Q: A cysteine, the only one at this site, sits on a helix of the target, a putative YcfH-like deoxyribonuclease (type 4) from Alphaproteobacteria. The binder is an 81-residue miniprotein.

Target sequence: MGLDAGPRFYRSFETQKEVFERVLTACARAGDKVLTIHSVRSAKAVLDMIEQHLPPQQGTAVMHWFTGSASEARRAVDMGCYFSVNHEMLANPKHAALVKNLPLDRLLTETDGPFTALGERPAKPSDVRTAISKLALLLERSEDVVAELLIANLKRLLSLRT

Starting binder: MSYEELREELLEILEEMKEELKENGIEFPIYDADGKPIPFSDPEEIRKEAGYNPMIRIITSEAIAEFYLVGGKLYLILERR

Here is the predicted structure of the unmutated complex.
């Protein structure tokens, strides 16, 4: 099982995989780094490469918009991964159910404003507020508590080192 | 790892792969977030075209590095933290 690629992009896919593998290997030597990985349809292959090249003591991966299986999610959690979610992901009941079962201390959301690089599309303040509101309902906590959790999680992630 | 050290390692990777990137039609302009693009685009325009969805984002204590694939071109945007 490889990374997600349509038939007409197969050669570009192998090059993308090689770039990813090389970058991941270089970052593992440096320690104290965070990778945000967009892994909608290639969760197994991405987790295999993270396990091979970025063990938990050498860095931390953030799975952006993770929609893999429950077992793949458990694997990612065991490897130390964080999960970045947005309001569109939370609108899907199946994906929301997956998010509800993730450890609270591993959840992240898109940062405020379109000038941070965490969202799949421009992150508007209203989109971030909507994600917090949906998470609050999903997790049965106040919006203030969810916002504090997300900020604490992000601070912990950014302070990690090998 | 300092910003300068990460920049050098990423540039070395890209240089080592440049023929393979070129063979697959992937141009590889490099942007310094301090505003010296290679080539022709504002880093923020690249982010907008990609929907703020990088292929890879690396955040270290000193730097943020992002790779975007936009229009068949691979862009590196590197910022000091």
């Amino acid at each position: 099982m490889g990374l997600d690629a349509g038939p007409r992009f197969y050669r570009s896919f192998e090059t993308q995989k090689e770039v990813f593998e090389r970058v991941l290997t270089a970052c593992a030597r440096a320690g104290d780094k965070v990778l945000t990985i967009h892994s909608v349809r290639s969760a197994k292959a991405v987790l295999d490469m993270i396990e091979q090249h970025l063990p938990p003591q050498q860095g931390t991966a953030v799975m952006h918009w993770f929609t893999g299986s429950a077992s793949e999610a458990r694997r990612a959690v065991d490897m130390g991964c964080y999960f970045s979610v947005n309001h569109e992901m939370l609108a899907n009941p199946k994906h929301a159910a997956l998010v509800k079962n993730l450890p609270l201390d591993r959840l992240l959301t898109e940062t405020d404003g379109p000038f941070t690089a965490l969202g799949e599309r421009p992150a508007k303040p209203s989109d971030v507020r909507t994600a917090i509101s949906k998470l609050a309902l999903l997790l049965e906590r106040s919006e203030d508590v969810v916002a504090e959790l997300l900020i604490a999680n992000l601070k912990r992630l950014l302070s990690l080192r090998t | 790892m300092s910003y300068e050290e990460l920049r050098e390692e990423l540039l070395e990777i890209l240089e080592e792969m440049k023929e393979e990137l070129k063979e697959n039609g992937i141009e590889f302009p490099i942007y310094d977030a301090d505003g010296k693009p290679i080539p022709f685009s504002d880093p923020e325009e690249i982010r907008k075209e990609a929907g703020y969805n990088p292929m890879i984002r690396i955040i270290t204590s000193e730097a943020i590095a992002e790779f975007y694939l936009v229009g068949g071109k691979l862009y590196l945007i590197l910022e000091r933290r």

How do the two meet?

A: The binder's first helix lies against the target helix carrying C27, and its second strand pairs with target V34 and T36. Every structure and binding effect here is computed, not measured.

Q: Can R81M be regarded as beneficial for engagement of the target?

A: No, it is predicted to be inconsequential. The binder's terminal arginine has no stable contact, and methionine only grazes target A117 and R161, probably too little to matter. The starting design remains the baseline.

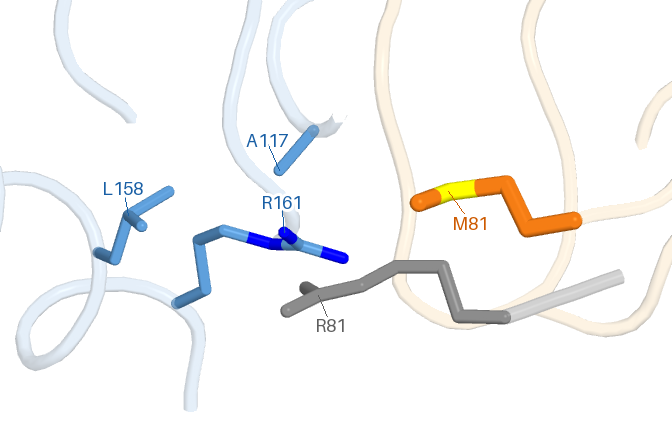
R81M near target A117 and R161, with the old side chain gray, the new one orange and target residues blue. Here and below, any dashes link polar atoms that lie close in one sampled model; the text counts only contacts that most of the models share.

Q: How would Y52E change engagement?

A: It leaves predicted engagement about unchanged, so the baseline stays. The binder's loop tyrosine rests against target R121. Glutamate could complement that charge, but it hardly reaches the arginine and forms no salt bridge.

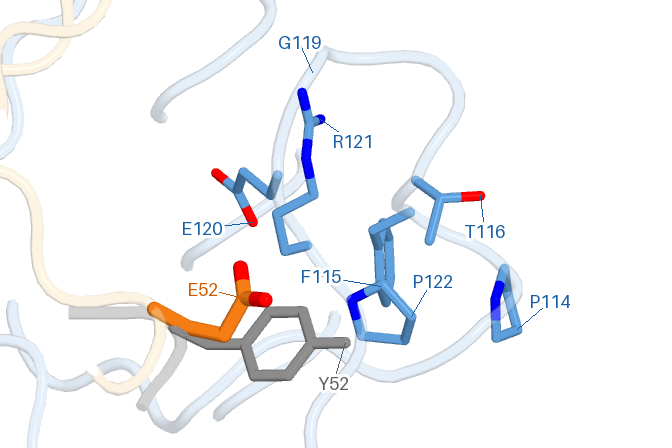
Y52E with target G119, E120, R121 and P122.

Q: What happens to binding in the T60S+L69F variant?

A: It likely goes up by a large margin, making this the baseline. On the binder's third strand, L69 only brushes target Q16, whereas phenylalanine packs against both F9 and Q16. On the second strand, serine gives up threonine's faint contact with target D32 and K33. The ring's extra reach is a plausible cause, though the substitutions are not separated.

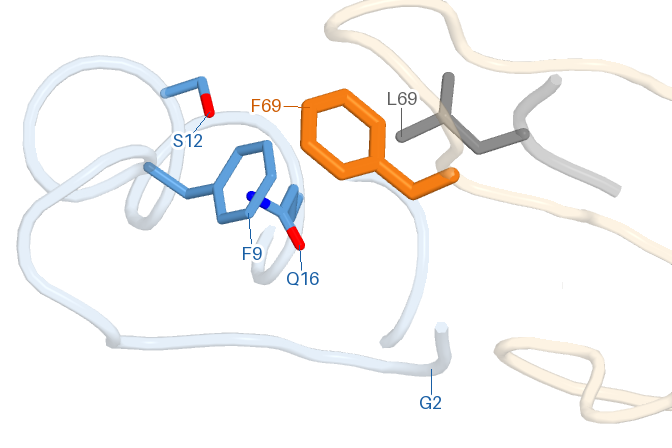
L69F with target F9, S12 and Q16.

Q: Is E9M beneficial?

A: Yes, the prediction improves, and it joins the baseline. This first-helix position trades a salt bridge with target R29 for packing on A26, and binder I58 regains contact with target L35. Covering a small nonpolar patch may be worth more than an ion pair that competes with water.

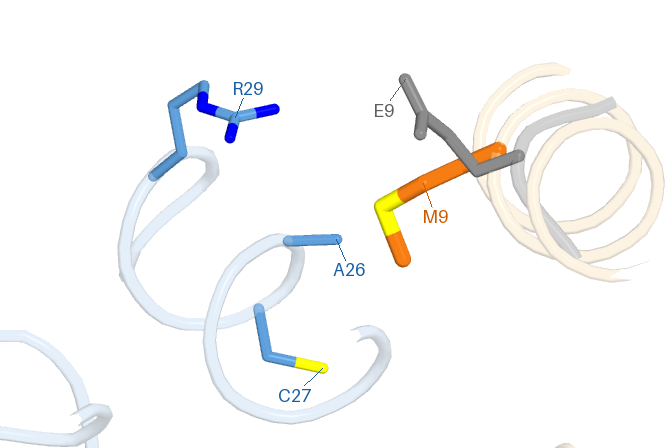
E9M with target A26, C27 and R29.

Q: What would R47S+F67W do to engagement?

A: It sharply weakens predicted engagement and is dropped. In the baseline, binder R47 on the second helix touches target R121 despite their like charges, and binder F67 covers target V19 and V23. The variant has no reliable pose, so the idea that tryptophan crowds those valines is only a guess.

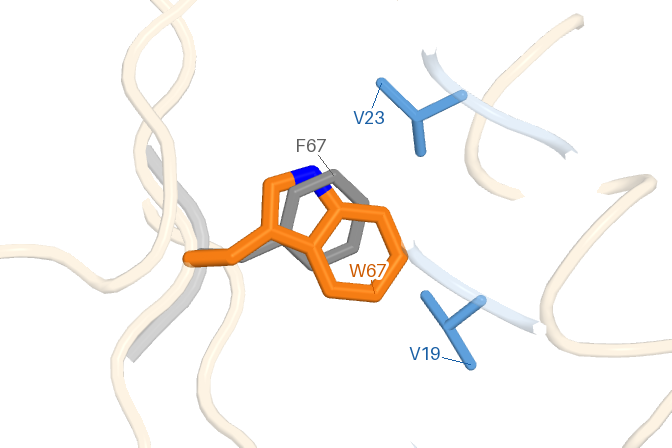
F67W with target V19 and V23.

Q: How does binding respond to N53E?

A: It likely goes down, so asparagine stays. In this binder loop, asparagine packs on target H38 and hydrogen-bonds to H64. Glutamate loses the H64 bond but gains one to H38 and a backbone bond to target M1. The contacts alone don't explain the decline; a negative charge may be unwelcome here.

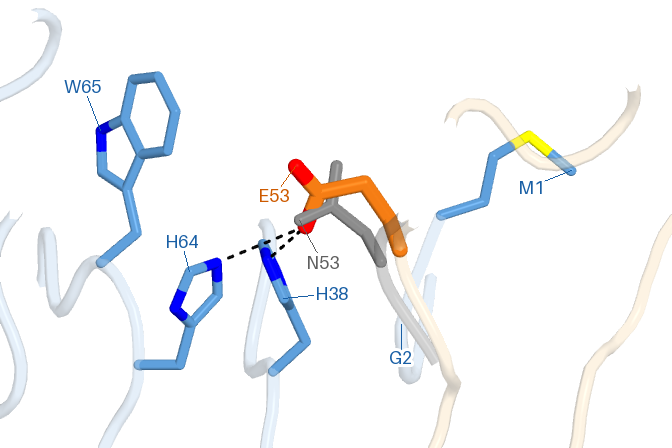
N53E with target M1, H38 and H64.

Q: Can I13V+I59M be counted as beneficial?

A: No, it is predicted to be detrimental and is not kept. In the binder's first helix, valine holds target R22 but loses V23. In the paired strand, methionine keeps isoleucine's contacts with target V34 and L118 and adds A117 and R161. Elsewhere, links to target H64 and R121 disappear, so the wider reach may come at a cost.

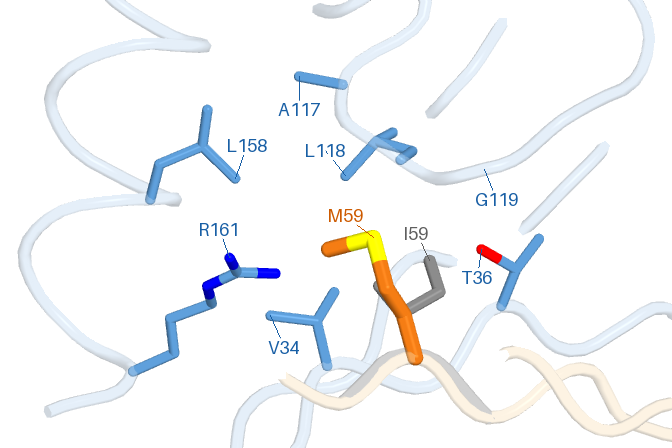
I59M with target V34, A117, L118 and R161.

Q: How would N53I+I56A alter engagement?

A: Predicted engagement is far weaker, with no dependable pose, and the baseline stands. Isoleucine cannot make binder N53's side-chain hydrogen bond to target H64. Alanine removes most of a strand side chain that packs against target F20, L35 and I37. Either loss could be responsible.

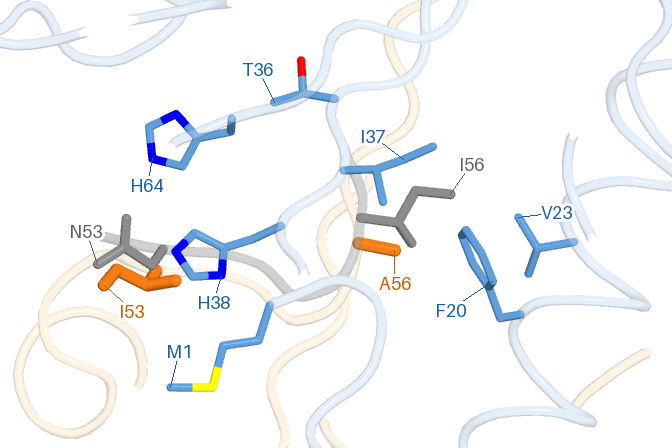
N53I+I56A with target F20, I37, H38 and H64.

Q: What happens to binding with S60L+R81Y?

A: It likely falls steeply, so both are rejected. Leucine touches target K33 as serine does. Tyrosine finds no lasting contact, while this baseline's R81 hydrogen-bonds to the backbone of target A117. Binder I56 and I59 also lose packing on target I37 and V34, suggesting that the paired strand sits less well.

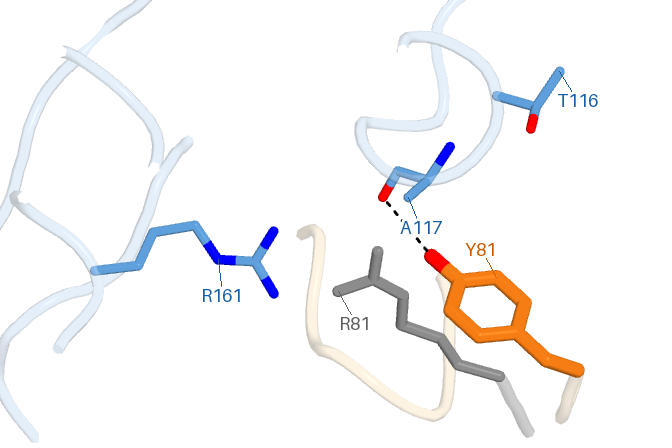
R81Y with target A117 and R161.

Q: Does R57Y+S60R benefit engagement?

A: No, it is predicted to be very detrimental and is discarded. Tyrosine keeps the backbone bond to target T36 and packs there instead of on G119. The new arginine bonds to target D32's backbone but brings its positive charge near K33. Binder I56 and I58 lose contacts with target L35, I37 and C27, so the bulkier pair may displace the strand.

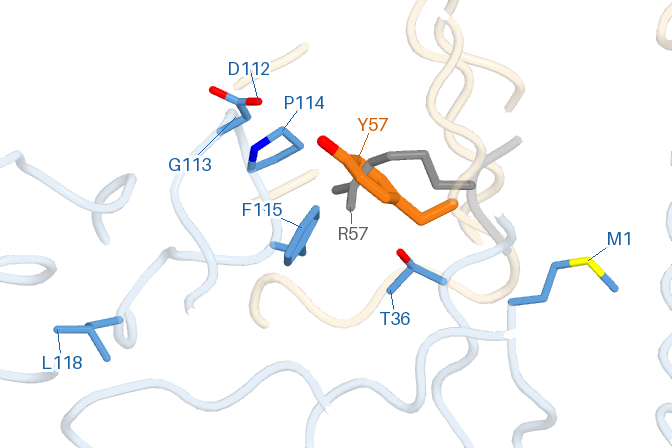
R57Y with target T36, F115 and L118.

Q: How would M17Q+I59F change engagement?

A: It greatly weakens modelled engagement, and neither is retained. Binder M17 packs from the first helix onto target E18, V19 and R22; polar glutamine leaves V19 and only skims the others. Phenylalanine keeps the backbone bond to target V34 but shifts its packing from V34 to F115. Both changes may uncover nonpolar surface.

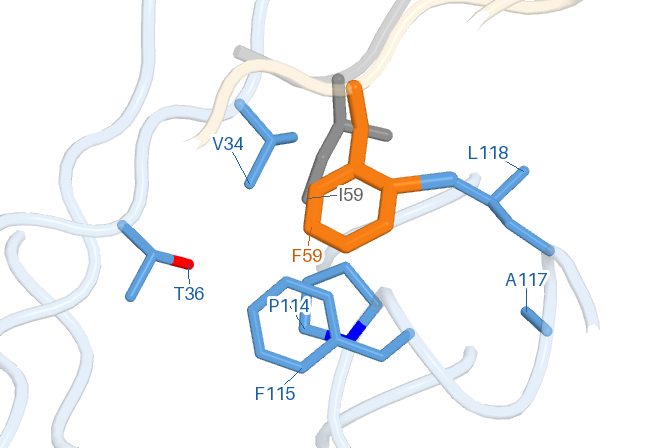
I59F with target V34, F115 and L118.

Q: What becomes of binding in E20K+I56V?

A: It likely goes up, and this becomes the baseline. Binder E20, in the first helix, lies near the like-charged target E18; lysine turns that into a salt bridge. Valine keeps target F20 and L35 while losing I37. The charge reversal is the more obvious explanation, but it is not tested alone.

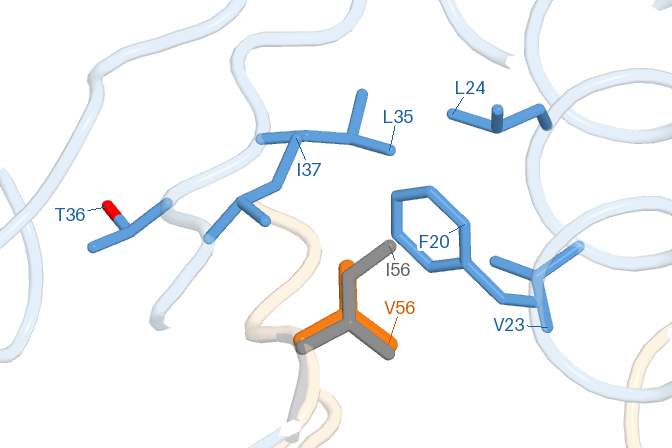
I56V with target F20, L35 and I37.

Q: Is V56I+R57I beneficial?

A: No, the prediction is far worse, so the baseline holds. Binder R57 pairs with target T36 and hydrogen-bonds to the backbone of L118 and G119. Isoleucine there loses all these bonds, and the restored I56 keeps target F20 but not L35. Since I56 works in earlier baselines, suspicion falls mainly on losing the arginine.

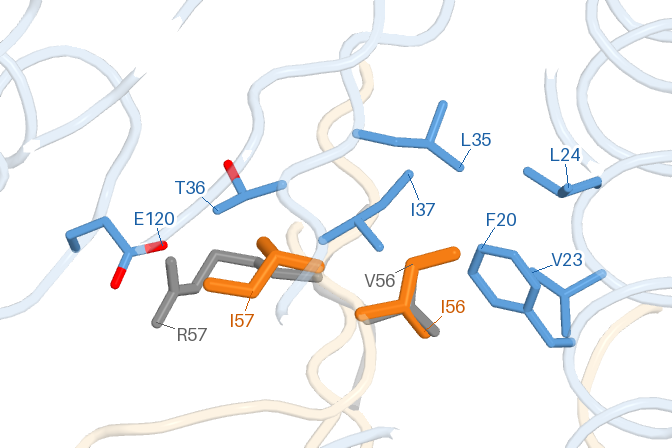
V56I+R57I with target F20, L35, T36 and E120.

Q: What effect would L6F+I13V have on engagement?

A: It strengthens predicted engagement and becomes the baseline. Binder L6, in the first helix, has no consistent contact, whereas phenylalanine lies against target K33, whose long hydrocarbon stem can support a ring. V13 again keeps target R22 and loses V23. Its presence in both a better and a worse variant suggests that the accompanying substitutions matter more.

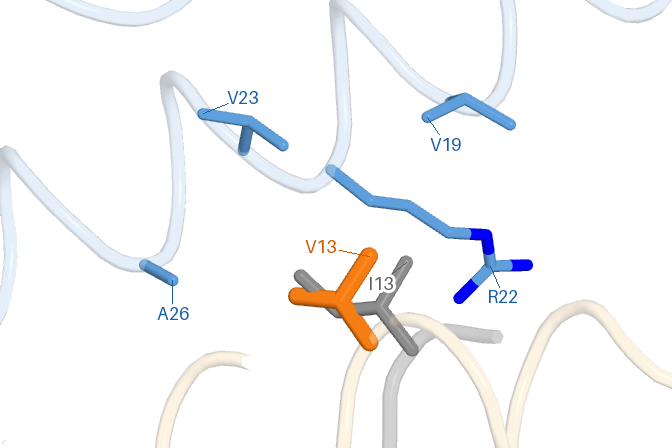
I13V with target R22 and V23.

Q: What happens to binding in the I59M+F69R variant?

A: It likely drops a long way, so both are set aside. Methionine keeps the backbone bond to target V34 but loses packing on V34 and L118. Arginine exchanges the ring's packing on target S12 and Q16 for contact with F9 and a hydrogen bond to Q16. Flexible chains may fit these spots less snugly.

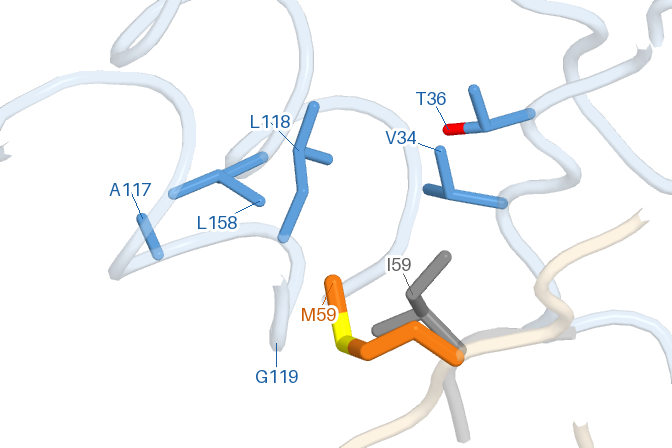
I59M with target V34, T36 and L118.

Q: Can N53K be regarded as beneficial?

A: No, it is predicted to be inconsequential and is not adopted. Lysine retains the backbone bond to target G2 and packing on H38, while losing the H38 hydrogen bond and contact with target M1. That side-chain bond therefore seems dispensable, and positive charge appears better tolerated than negative.

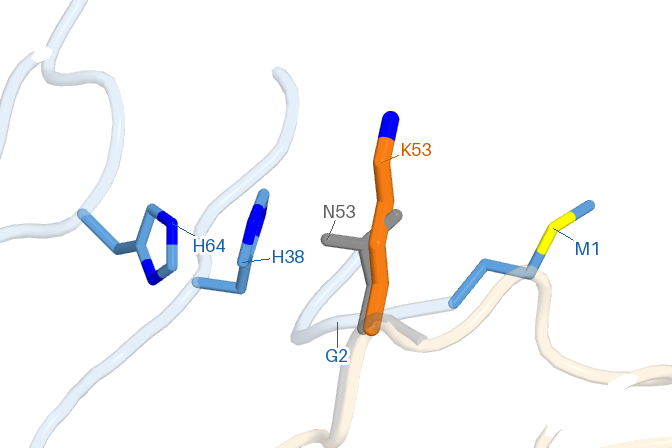
N53K with target M1, G2 and H38.

Q: How would K20Y+F69E change engagement?

A: It weakens predicted engagement, and the baseline is kept. Tyrosine packs on target T15 and E18 but gives up the salt bridge to E18. Glutamate makes only glancing contact with target S12 and Q16, where phenylalanine packs. Either lost interaction could account for the decline.

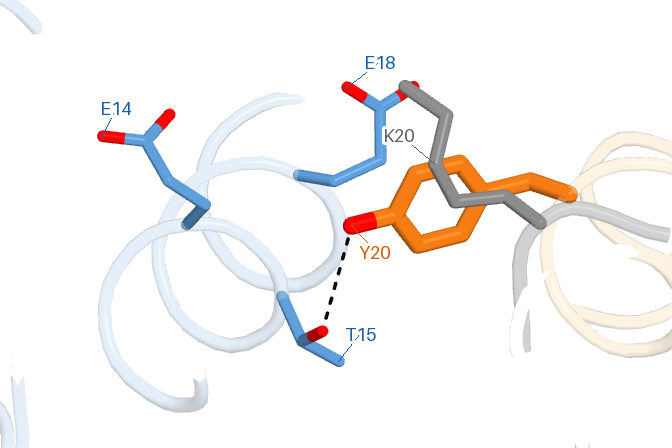
K20Y with target T15 and E18.

Q: Which design is best overall?

A: The one carrying L6F+E9M+I13V+E20K+I56V+T60S+L69F. It is predicted to engage far better than the start, with a confidently modelled interface.

Final sequence: MSYEEFREMLLEVLEEMKEKLKENGIEFPIYDADGKPIPFSDPEEIRKEAGYNPMVRIISSEAIAEFYFVGGKLYLILERR

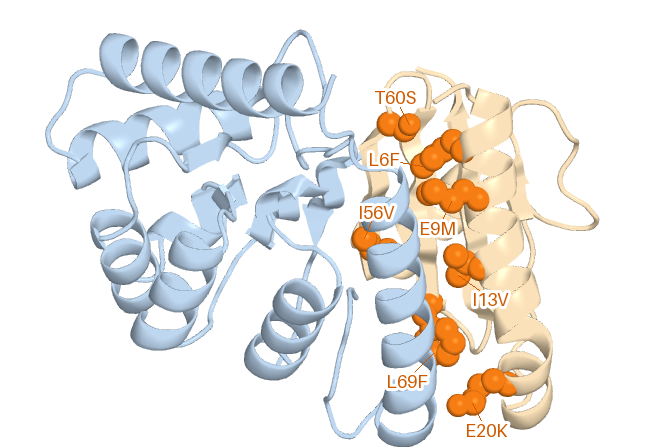
The final complex, target pale blue and binder pale orange, with side chains that differ from the start as orange spheres.

Q: What does this target want from a binder?

A: The predictions favor a strand paired with target V34 and T36, carrying branched nonpolar side chains. Binder V56 meets target F20 and L35, I58 meets V23, C27 and L35, and I59 meets V34 and L118. Binder R57 adds a hydrogen bond to target G119's backbone, and position 60 does best when small.

Around that strand, they favor nonpolar cover: binder M9 on target A26, M17 and F67 over the V19 and V23 patch, F69 on S12 and Q16, and F6 on K33. Opposite charges suit the rim, with binder K20 facing target E18 and binder E16 facing target R22. Binder position 53 accepts asparagine or lysine, while 52 and 81 each tolerate a substitution.

The predictions argue against glutamate at binder position 53. With less certainty, because these changes come in pairs, they also disfavor replacing R57 or I59, shrinking 56 to alanine, adding bulk at 60 or 67, and putting polar or charged side chains at 17 or 69.